Side-chain changes in a minibinder against a bacterial SnoaL-like domain-containing protein

The target was a bacterial SnoaL-like domain-containing protein.

Target sequence: MDDDARRAALQQHWDASDANDFEAEHDIYRDDAVLDYPQSGERIHGRRNIQESRFVQPNKKRFAVRRIIGGGDLWVTELVLTYDGMPSYVVSIMEFRDGAVAHETQYFGDPFDAAPSRAHLVERVDPTRSV

Starting minibinder sequence: SRPELTPRQREALEILIASDGADLSEAGRRAKIEFSRTANQDDAVGREMVRYLAERVSPERLDRIFRNVAAFFGENERQVYRFLRRLLAEVEAE

Predicted structure:
């Protein structure tokens, strides 16, 4: 699998997530894949368990990829997950082994207001647009 | 005009009332999933579910139910809580 194929697989994964197609969403993972949530200290072992954990979550969500960057076995996706009009800013770190994802780490960030202390130094941008 | 809650929906809400959403048994887990998913998929039904709760528990208990339901989902906790509070605000505004 070359880099173009890995990038396409990642895009298909996020498209499936956005469509709530849980089977297609989890095709990218190895059977023995590990998912880490560092913010909660949770680790999920195995594609089946990862898929089950996601199936029970609220499902009226939209996934908007900002960018997919990487090469070889290491890839990072920046995305915005929107639930009932409220965004979360997500970073997904994926490591491939033998053509499938062996490890994923996810971080979830809440929005915060633009800081008045730096208002004179910033340009305001749409955080939901792709980079 | 307002949708009627099904027996399954009412059963889930009664489990939430009995435990303030803190029941960790299989029934308690299913009640939280039933409530949040149904409300998430259909705002009109979600408002009726919230109204059902608001008519039967104090505001303090209702907030505890919302917090316990939201906390069940982990990384989506803040979003679920704010969603439930939005539904309540709509119910109170009629």
């Amino acid at each position: 699998m070359d880099d173009d194929a890995r990038r396409a697989a990642l895009q298909q994964h996020w498209d499936a997530s956005d469509a709530n197609d849980f089977e297609a969403e989890h095709d990218i993972y190895r059977d023995d894949a590990v998912l880490d949530y560092p913010q909660s200290g949770e680790r999920i072992h195995g594609r089946r368990n990862i898929q089950e954990s996601r199936f029970v979550q609220p499902n009226k969500k939209r996934f908007a990829v900002r960018r997919i960057i990487g090469g070889g076995d290491l890839w990072v996706t920046e995305l915005v997950l929107t639930y009932d009009g409220m965004p979360s800013y997500v970073v997904s770190i994926m490591e491939f082994r033998d053509g499938a994802v062996a490890h994923e780490t996810q971080y979830f960030g809440d929005p915060f207001d633009a800081a008045p202390s730096r208002a004179h130094l910033v340009e305001r941008v749409d955080p939901t647009r792709s980079v | 005009s307002r949708p009627e809650l099904t027996p399954r929906q009412r059963e889930a809400l009664e489990i939430l009332i009995a435990s303030d959403g803190a029941d960790l048994s299989e029934a308690g887990r299913r009640a939280k999933i039933e409530f949040s998913r149904t409300a998430n998929q259909d705002d009109a039904v979600g408002r009726e579910m919230v109204r059902y709760l608001a008519e039967r528990v104090s505001p303090e208990r209702l907030d505890r139910i919302f917090r316990n339901v939201a906390a069940f989902f982990g990384e989506n906790e803040r979003q679920v809580y704010r969603f439930l509070r939005r539904l309540l605000a709509e119910v109170e505004a009629e």

All structures and effects on binding described here were predicted by a model, and none was measured in the laboratory.

The starting design served as the first reference. The change p.Phe73Glu replaced a ring in binder helix 4 that lay against target loop residues Gln57 and Pro58, while its backbone hydrogen-bonded to Gln57. It left a much weaker predicted binder, with no reliable binding pose. A carboxylate is probably a poor cover for the nonpolar proline ring.

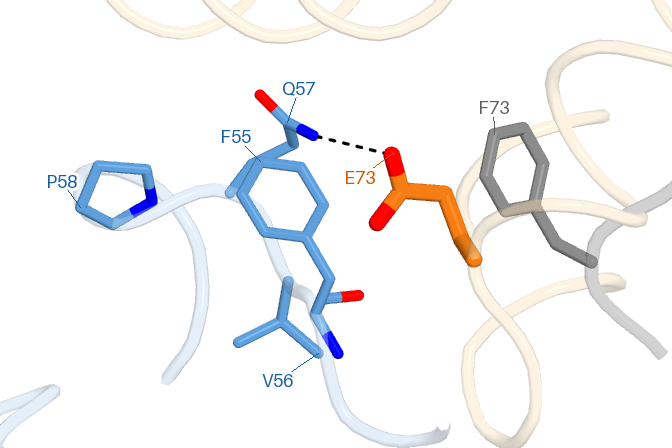
Close-up of p.Phe73Glu near target Phe55, Val56, Gln57 and Pro58, with the old side chain gray, the new one orange and target residues blue. In every panel, a dashed line is a polar contact in that particular model; some don't hold up in repeat predictions, and the text doesn't count them.

In binder helix 5, p.Arg78Asp altered a residue that touched target Met86 and formed a salt bridge with Asp110. Predicted binding worsened sharply, and the complex could not be modelled with confidence. Reversing the charge presumably turned attraction to Asp110 into repulsion.

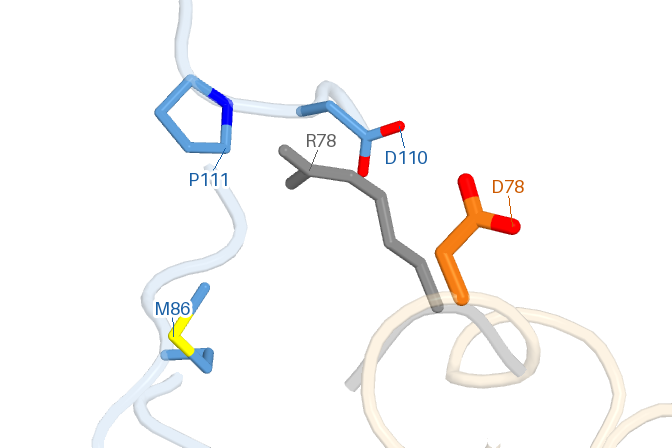
The change p.Arg78Asp beside target Met86, Asp110 and Pro111.

The variant p.Glu75Ser+p.Phe83Met altered a binder loop residue resting on target Phe108 and a helix 5 ring resting on target Tyr83 and Asp84. Compared with the reference, it showed a loss of predicted affinity. Ser75 still reached Phe108, and binder Asn76 gained a hydrogen bond to Tyr83, but Met83 touched only Asp84. Lost ring packing is a plausible cause, although the two changes were not separated.

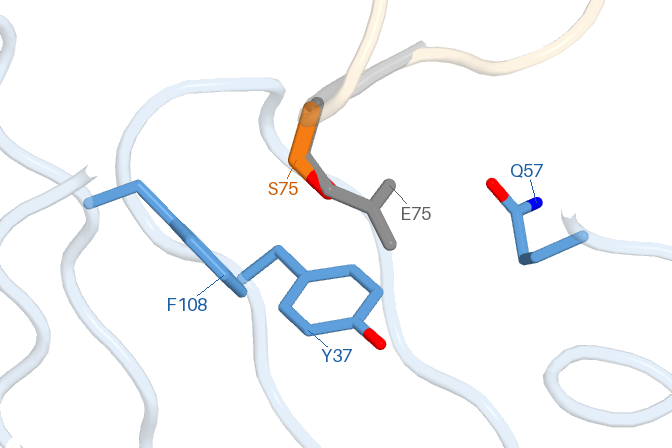
The change p.Glu75Ser with target Tyr37, Gln57 and Phe108.

Next came p.Asn40Asp+p.Arg82Phe. Asn40, in binder helix 2, touched target Lys60 and Tyr83, hydrogen-bonding to the former's backbone and to the tyrosine; Arg82, in helix 5, lay on target Met86. The pair gave a stronger predicted binder and became the reference. Asp40 retained the packing and the Tyr83 bond, but its backbone partner became Asn59. Phe82 stayed on Met86, which binder Arg78 no longer touched. An aromatic ring suits methionine, and an acid may suit the nearby lysine, so either could have contributed.

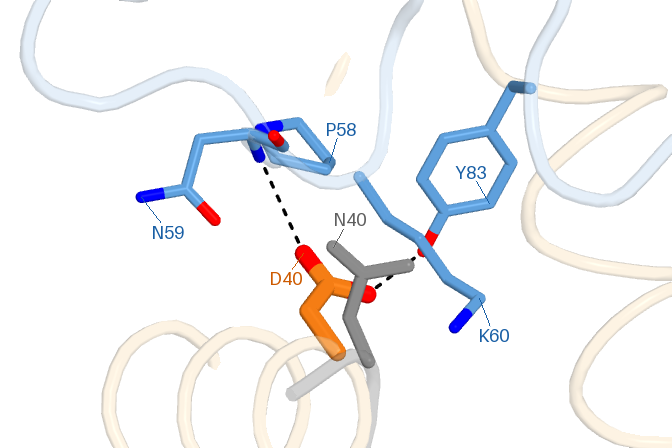
The change p.Asn40Asp among target Pro58, Asn59, Lys60 and Tyr83.

The variant p.Phe73Val+p.Val80Ala shortened two binder residues that lay against target Pro58, with Phe73 also contacting Gln57. Modelled binding deteriorated greatly, and no dependable pose emerged. Together, the smaller side chains probably left the proline poorly covered.

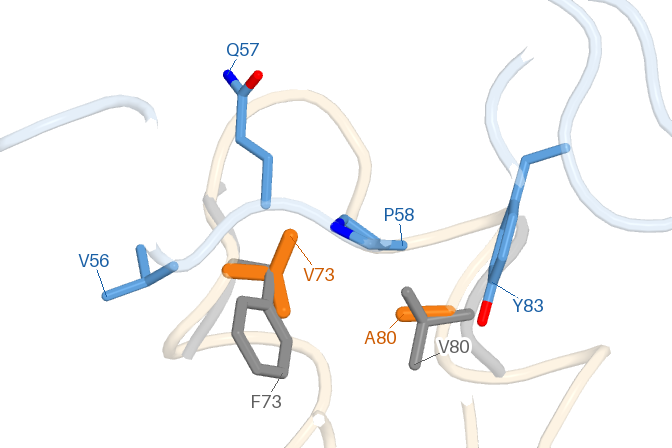
The changes p.Phe73Val+p.Val80Ala near target Val56, Gln57, Pro58 and Tyr83.

In p.Asp40Arg+p.Phe83Arg, arginine replaced both the aspartate engaging target Asn59, Lys60 and Tyr83 and the ring lying on Tyr83 and Asp84. Predicted affinity fell far below that of the reference, and the binder's placement was uncertain. Two long cations near target Lys60 may have been unfavorable, as may the loss of the ring.

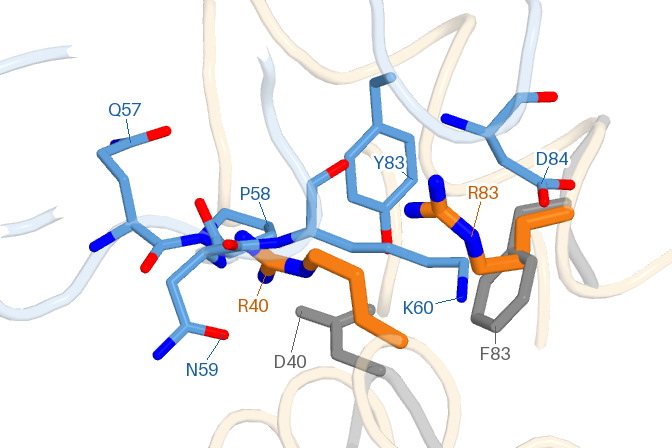
The variant p.Asp40Arg+p.Phe83Arg laid onto the reference pose, with target Gln57 to Lys60, Tyr83 and Asp84.

Two helix 5 residues were altered in p.Gln79Leu+p.Arg86Lys: binder Gln79 lay against target Tyr83 and Met86, and binder Arg86 formed a salt bridge with Asp84. The result was a far weaker predicted binder without a trustworthy pose. Leucine cannot hydrogen-bond through its side chain, and lysine keeps the charge but has less reach than arginine; either could have mattered.

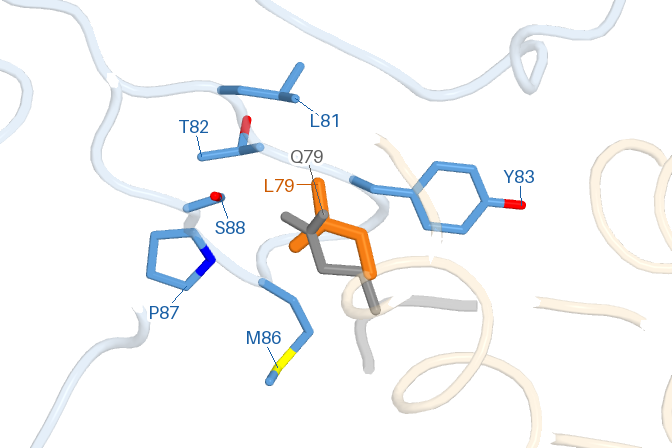
The change p.Gln79Leu beside target Leu81 to Tyr83 and Met86 to Ser88.

The single change p.Phe83Ile exchanged the binder ring on target Tyr83 and Asp84 for a branched aliphatic group. Predicted binding worsened markedly. Ile83 touched only Asp84, and binder Arg37 lost its hydrogen bond to the backbone of target Phe55, although binder Asp40, Arg78 and Arg86 gained contacts. Hydrophobicity alone seemed insufficient here, since isoleucine, like methionine, missed the tyrosine.

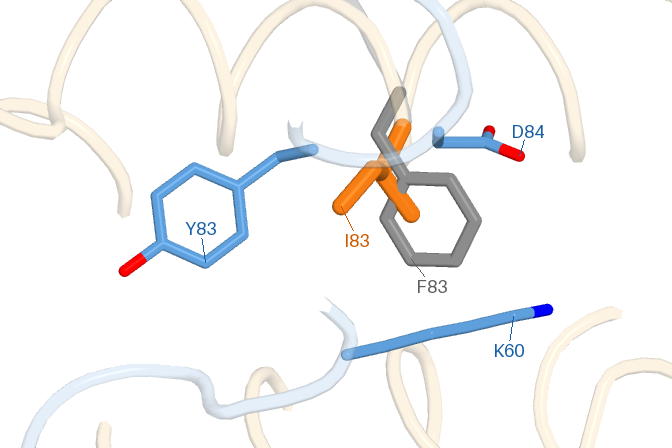
The change p.Phe83Ile with target Lys60, Tyr83 and Asp84.

The variant p.Asp40Asn+p.Gln41Ala restored the amide at the binder position facing target Asn59, Lys60 and Tyr83, and trimmed a neighbor that only grazed Asn59. Predicted affinity was essentially unchanged, and the reference was retained. Asn40 kept the aspartate's contacts and added a bond to the Lys60 backbone, while Ala41 made no lasting contact. Hydrogen bonding thus appeared more important than charge at position 40. This hinted that Phe82 underlay the earlier gain, though the accompanying alanine left that unproven.

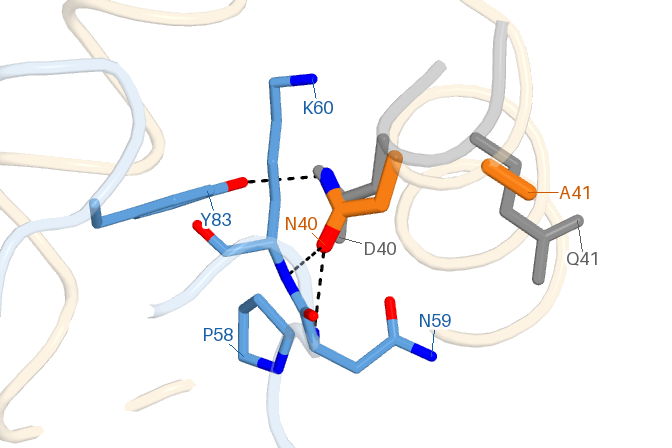
The changes p.Asp40Asn+p.Gln41Ala near target Pro58, Asn59, Lys60 and Tyr83.

With p.Gln79Glu+p.Phe82Met, both changes fell on binder residues touching target Met86, the glutamine also touching Tyr83. The modelled binder was much weaker and had no credible pose. Glutamate would put a charge against these largely nonpolar side chains and remove a hydrogen-bond donor, but loss of the Phe82 ring could also have been responsible.

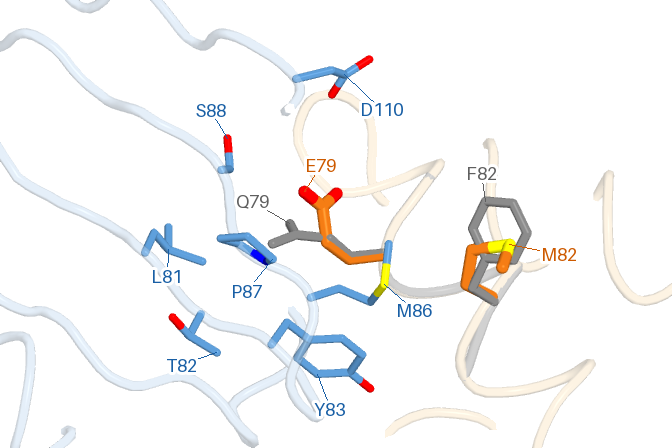
The variant p.Gln79Glu+p.Phe82Met laid onto the reference pose, with target Leu81 to Tyr83, Met86 to Ser88 and Asp110.

The change p.Asn76Leu removed a helix 5 amide that hydrogen-bonded to target Gln57. Predicted binding improved, and this variant became the reference. Leu76 nestled against target Pro58, Lys61 and Leu81, while binder Glu75 took up a bond to Gln57 and Asp40 gained one to the Lys60 backbone. Leucine probably filled a nonpolar patch that asparagine had left unused.

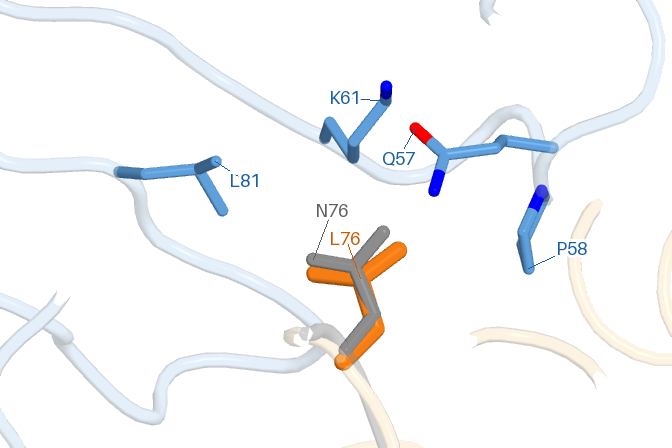
The change p.Asn76Leu among target Gln57, Pro58, Lys61 and Leu81.

The change p.Gln79Gly deleted a side chain that lay on target Tyr83 and Met86 and hydrogen-bonded to the Met86 backbone. Relative to the new reference, predicted affinity declined. Gly79 scarcely reached either residue. Binder Phe83 gained contact with Lys60, but Asp40 lost its packing on Tyr83, Leu76 left Pro58, and Phe73 lost its backbone bond to Gln57. The gap, perhaps with glycine's poor helix propensity, seemed to loosen the surrounding interface.

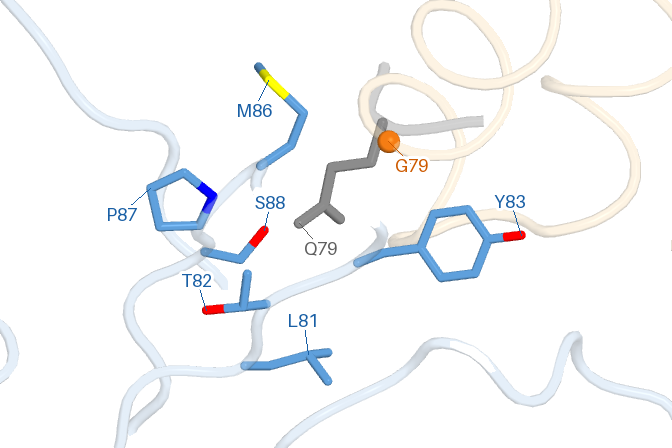
The change p.Gln79Gly beside target Leu81 to Tyr83 and Met86 to Ser88.

The same glutamine, on target Tyr83 and Met86, was replaced by a longer residue in p.Gln79Arg. This left a weaker predicted binder. Arg79 kept both packing contacts and also touched and hydrogen-bonded to target Ser88, but the Met86 backbone bond disappeared and binder Leu76 lost contact with Leu81. Taken together, the variants suggested that this site preferred a neutral, polar side chain of glutamine's length.

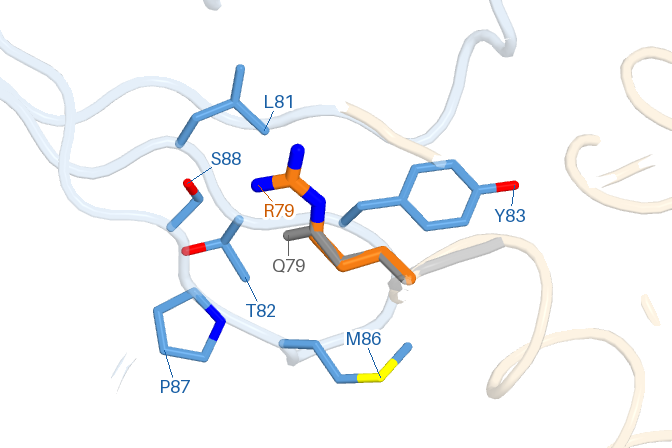
The change p.Gln79Arg beside target Leu81 to Tyr83 and Met86 to Ser88.

In binder helix 2, p.Ser36Val replaced a small polar residue that just brushed target Pro58. Modelled binding improved, and the change was carried forward into the reference. Val36 sat against the proline, and this added nonpolar contact apparently outweighed the loss of the backbone hydrogen bond from binder Phe73 to Gln57.

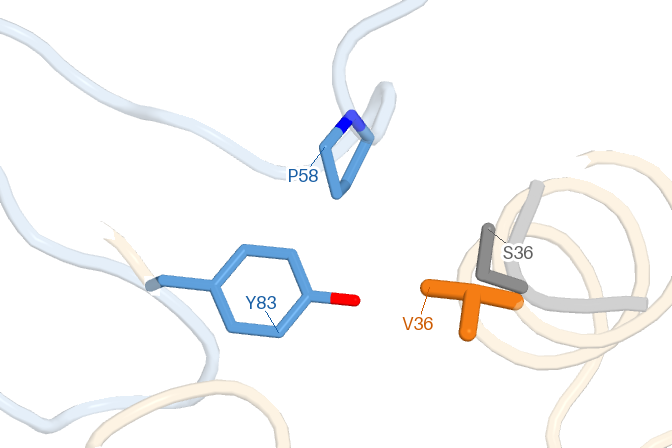
The change p.Ser36Val with target Pro58 and Tyr83.

The change p.Glu75Pro altered the binder loop residue lying on target Phe108. Against the reference, it showed a large loss of predicted affinity. Pro75 touched both Phe108 and target Tyr37, but binder Arg37 lost a hydrogen bond to Asn59, and Asp40 lost its packing on Asn59 and its bond to the Lys60 backbone. Proline may have constrained the loop and shifted the way helix 2 met the target.

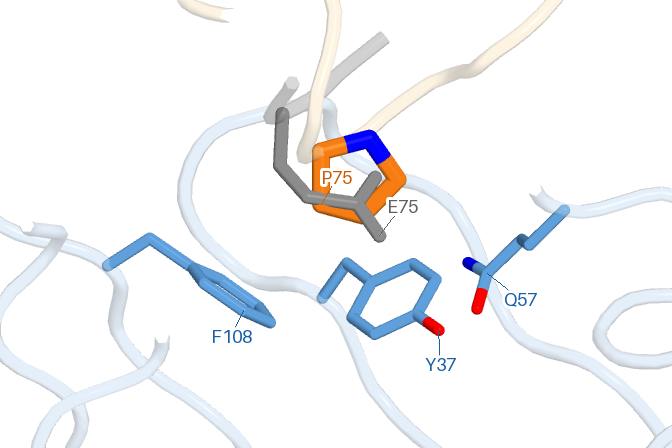
The change p.Glu75Pro near target Tyr37, Gln57 and Phe108.

The change p.Phe82Tyr added a hydroxyl to the binder ring on target Met86. It gave a binder predicted to be about equally good, and the reference stayed as it was. Tyr82 made the same contact, suggesting that the ring did the work and the hydroxyl added little.

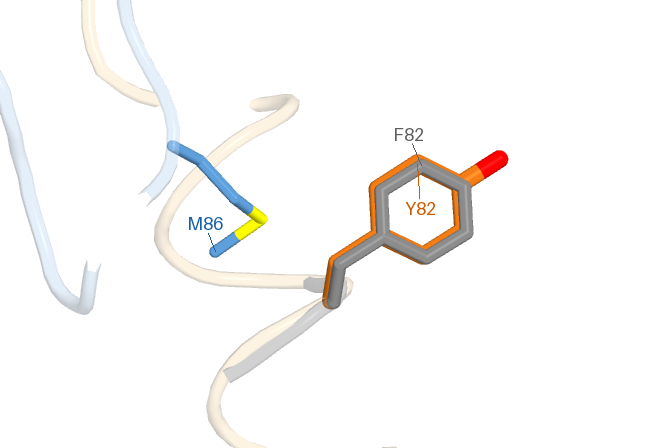
The change p.Phe82Tyr against target Met86.

With p.Phe73Leu, an aliphatic side chain replaced the binder ring on target Gln57 and Pro58. Predicted binding worsened. Leu73 kept only the Pro58 contact. Binder Asp40 and Leu76 gained contacts with Pro58 and Gln57, respectively, but Leu76 left Leu81, Arg37 lost a bond to Asn59, and Gln41 no longer touched Asn59. The broad aromatic face probably spanned this loop better than any of the substitutes tried.

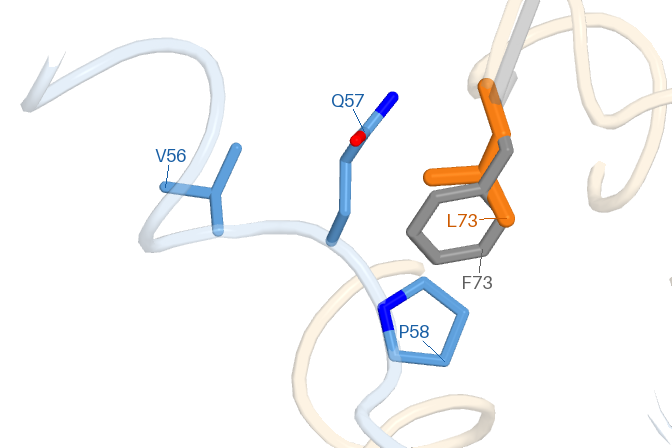
The change p.Phe73Leu beside target Val56, Gln57 and Pro58.

The change p.Phe83His placed a smaller, polar ring at the binder position on target Tyr83 and Asp84. Predicted affinity dropped far below that of the reference. His83 kept both contacts and hydrogen-bonded to Tyr83. However, binder Asp40 lost its own bond to that tyrosine, and although it now touched Pro58, neither it nor Gln41 rested on Asn59. Histidine may have competed with Asp40 for the tyrosine; across all substitutions, the site appeared to need a ring that was both large and nonpolar.

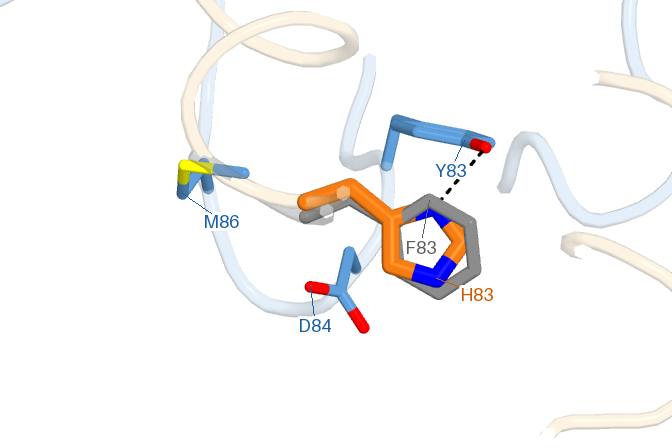
The change p.Phe83His with target Tyr83, Asp84 and Met86.

The best design overall was p.Ser36Val+p.Asn40Asp+p.Asn76Leu+p.Arg82Phe. It was predicted to bind far better than the starting design, with a confidently modelled interface.

Final minibinder sequence: SRPELTPRQREALEILIASDGADLSEAGRRAKIEFVRTADQDDAVGREMVRYLAERVSPERLDRIFRNVAAFFGELERQVYFFLRRLLAEVEAE

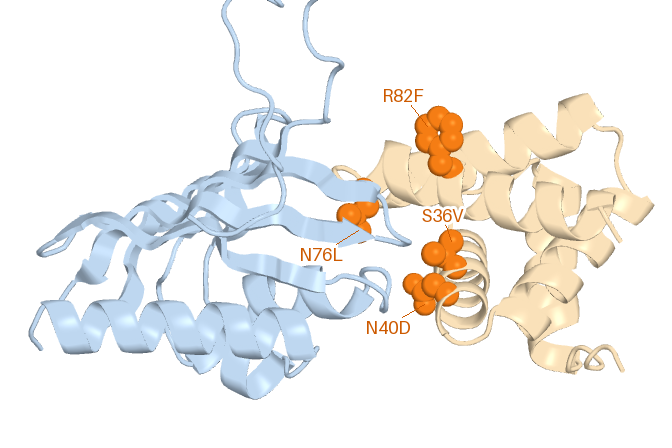
The final complex, with the target pale blue, the binder pale orange and the side chains differing from the start as orange spheres.

The predictions favored nonpolar cover around target Pro58, supplied by binder Val36, Phe73 and Leu76, with the leucine also reaching Lys61 and Leu81. They favored phenylalanine at binder position 83 against target Tyr83, and phenylalanine or tyrosine at position 82 against target Met86. Polar contacts came from binder Arg37, bonding to target Phe55, Gln57 and Asn59, and from a short hydrogen-bonding residue at position 40, aspartate or apparently asparagine, engaging Asn59, Lys60 and Tyr83. Glutamine was preferred at position 79, where it bonded to the backbone of target Leu81 and Met86. Binder Arg78 and Arg86 faced target Asp110 and Asp84, although only Arg86 held a salt bridge in the final model and it was never changed alone.

The predictions disfavored an acid at binder position 73 or 78, proline at 75, glycine or arginine at 79, and smaller or more polar replacements for Phe73 and Phe83. A new local contact did not ensure better predicted binding, since Pro75, Arg79 and His83 each gained one while established contacts elsewhere were lost.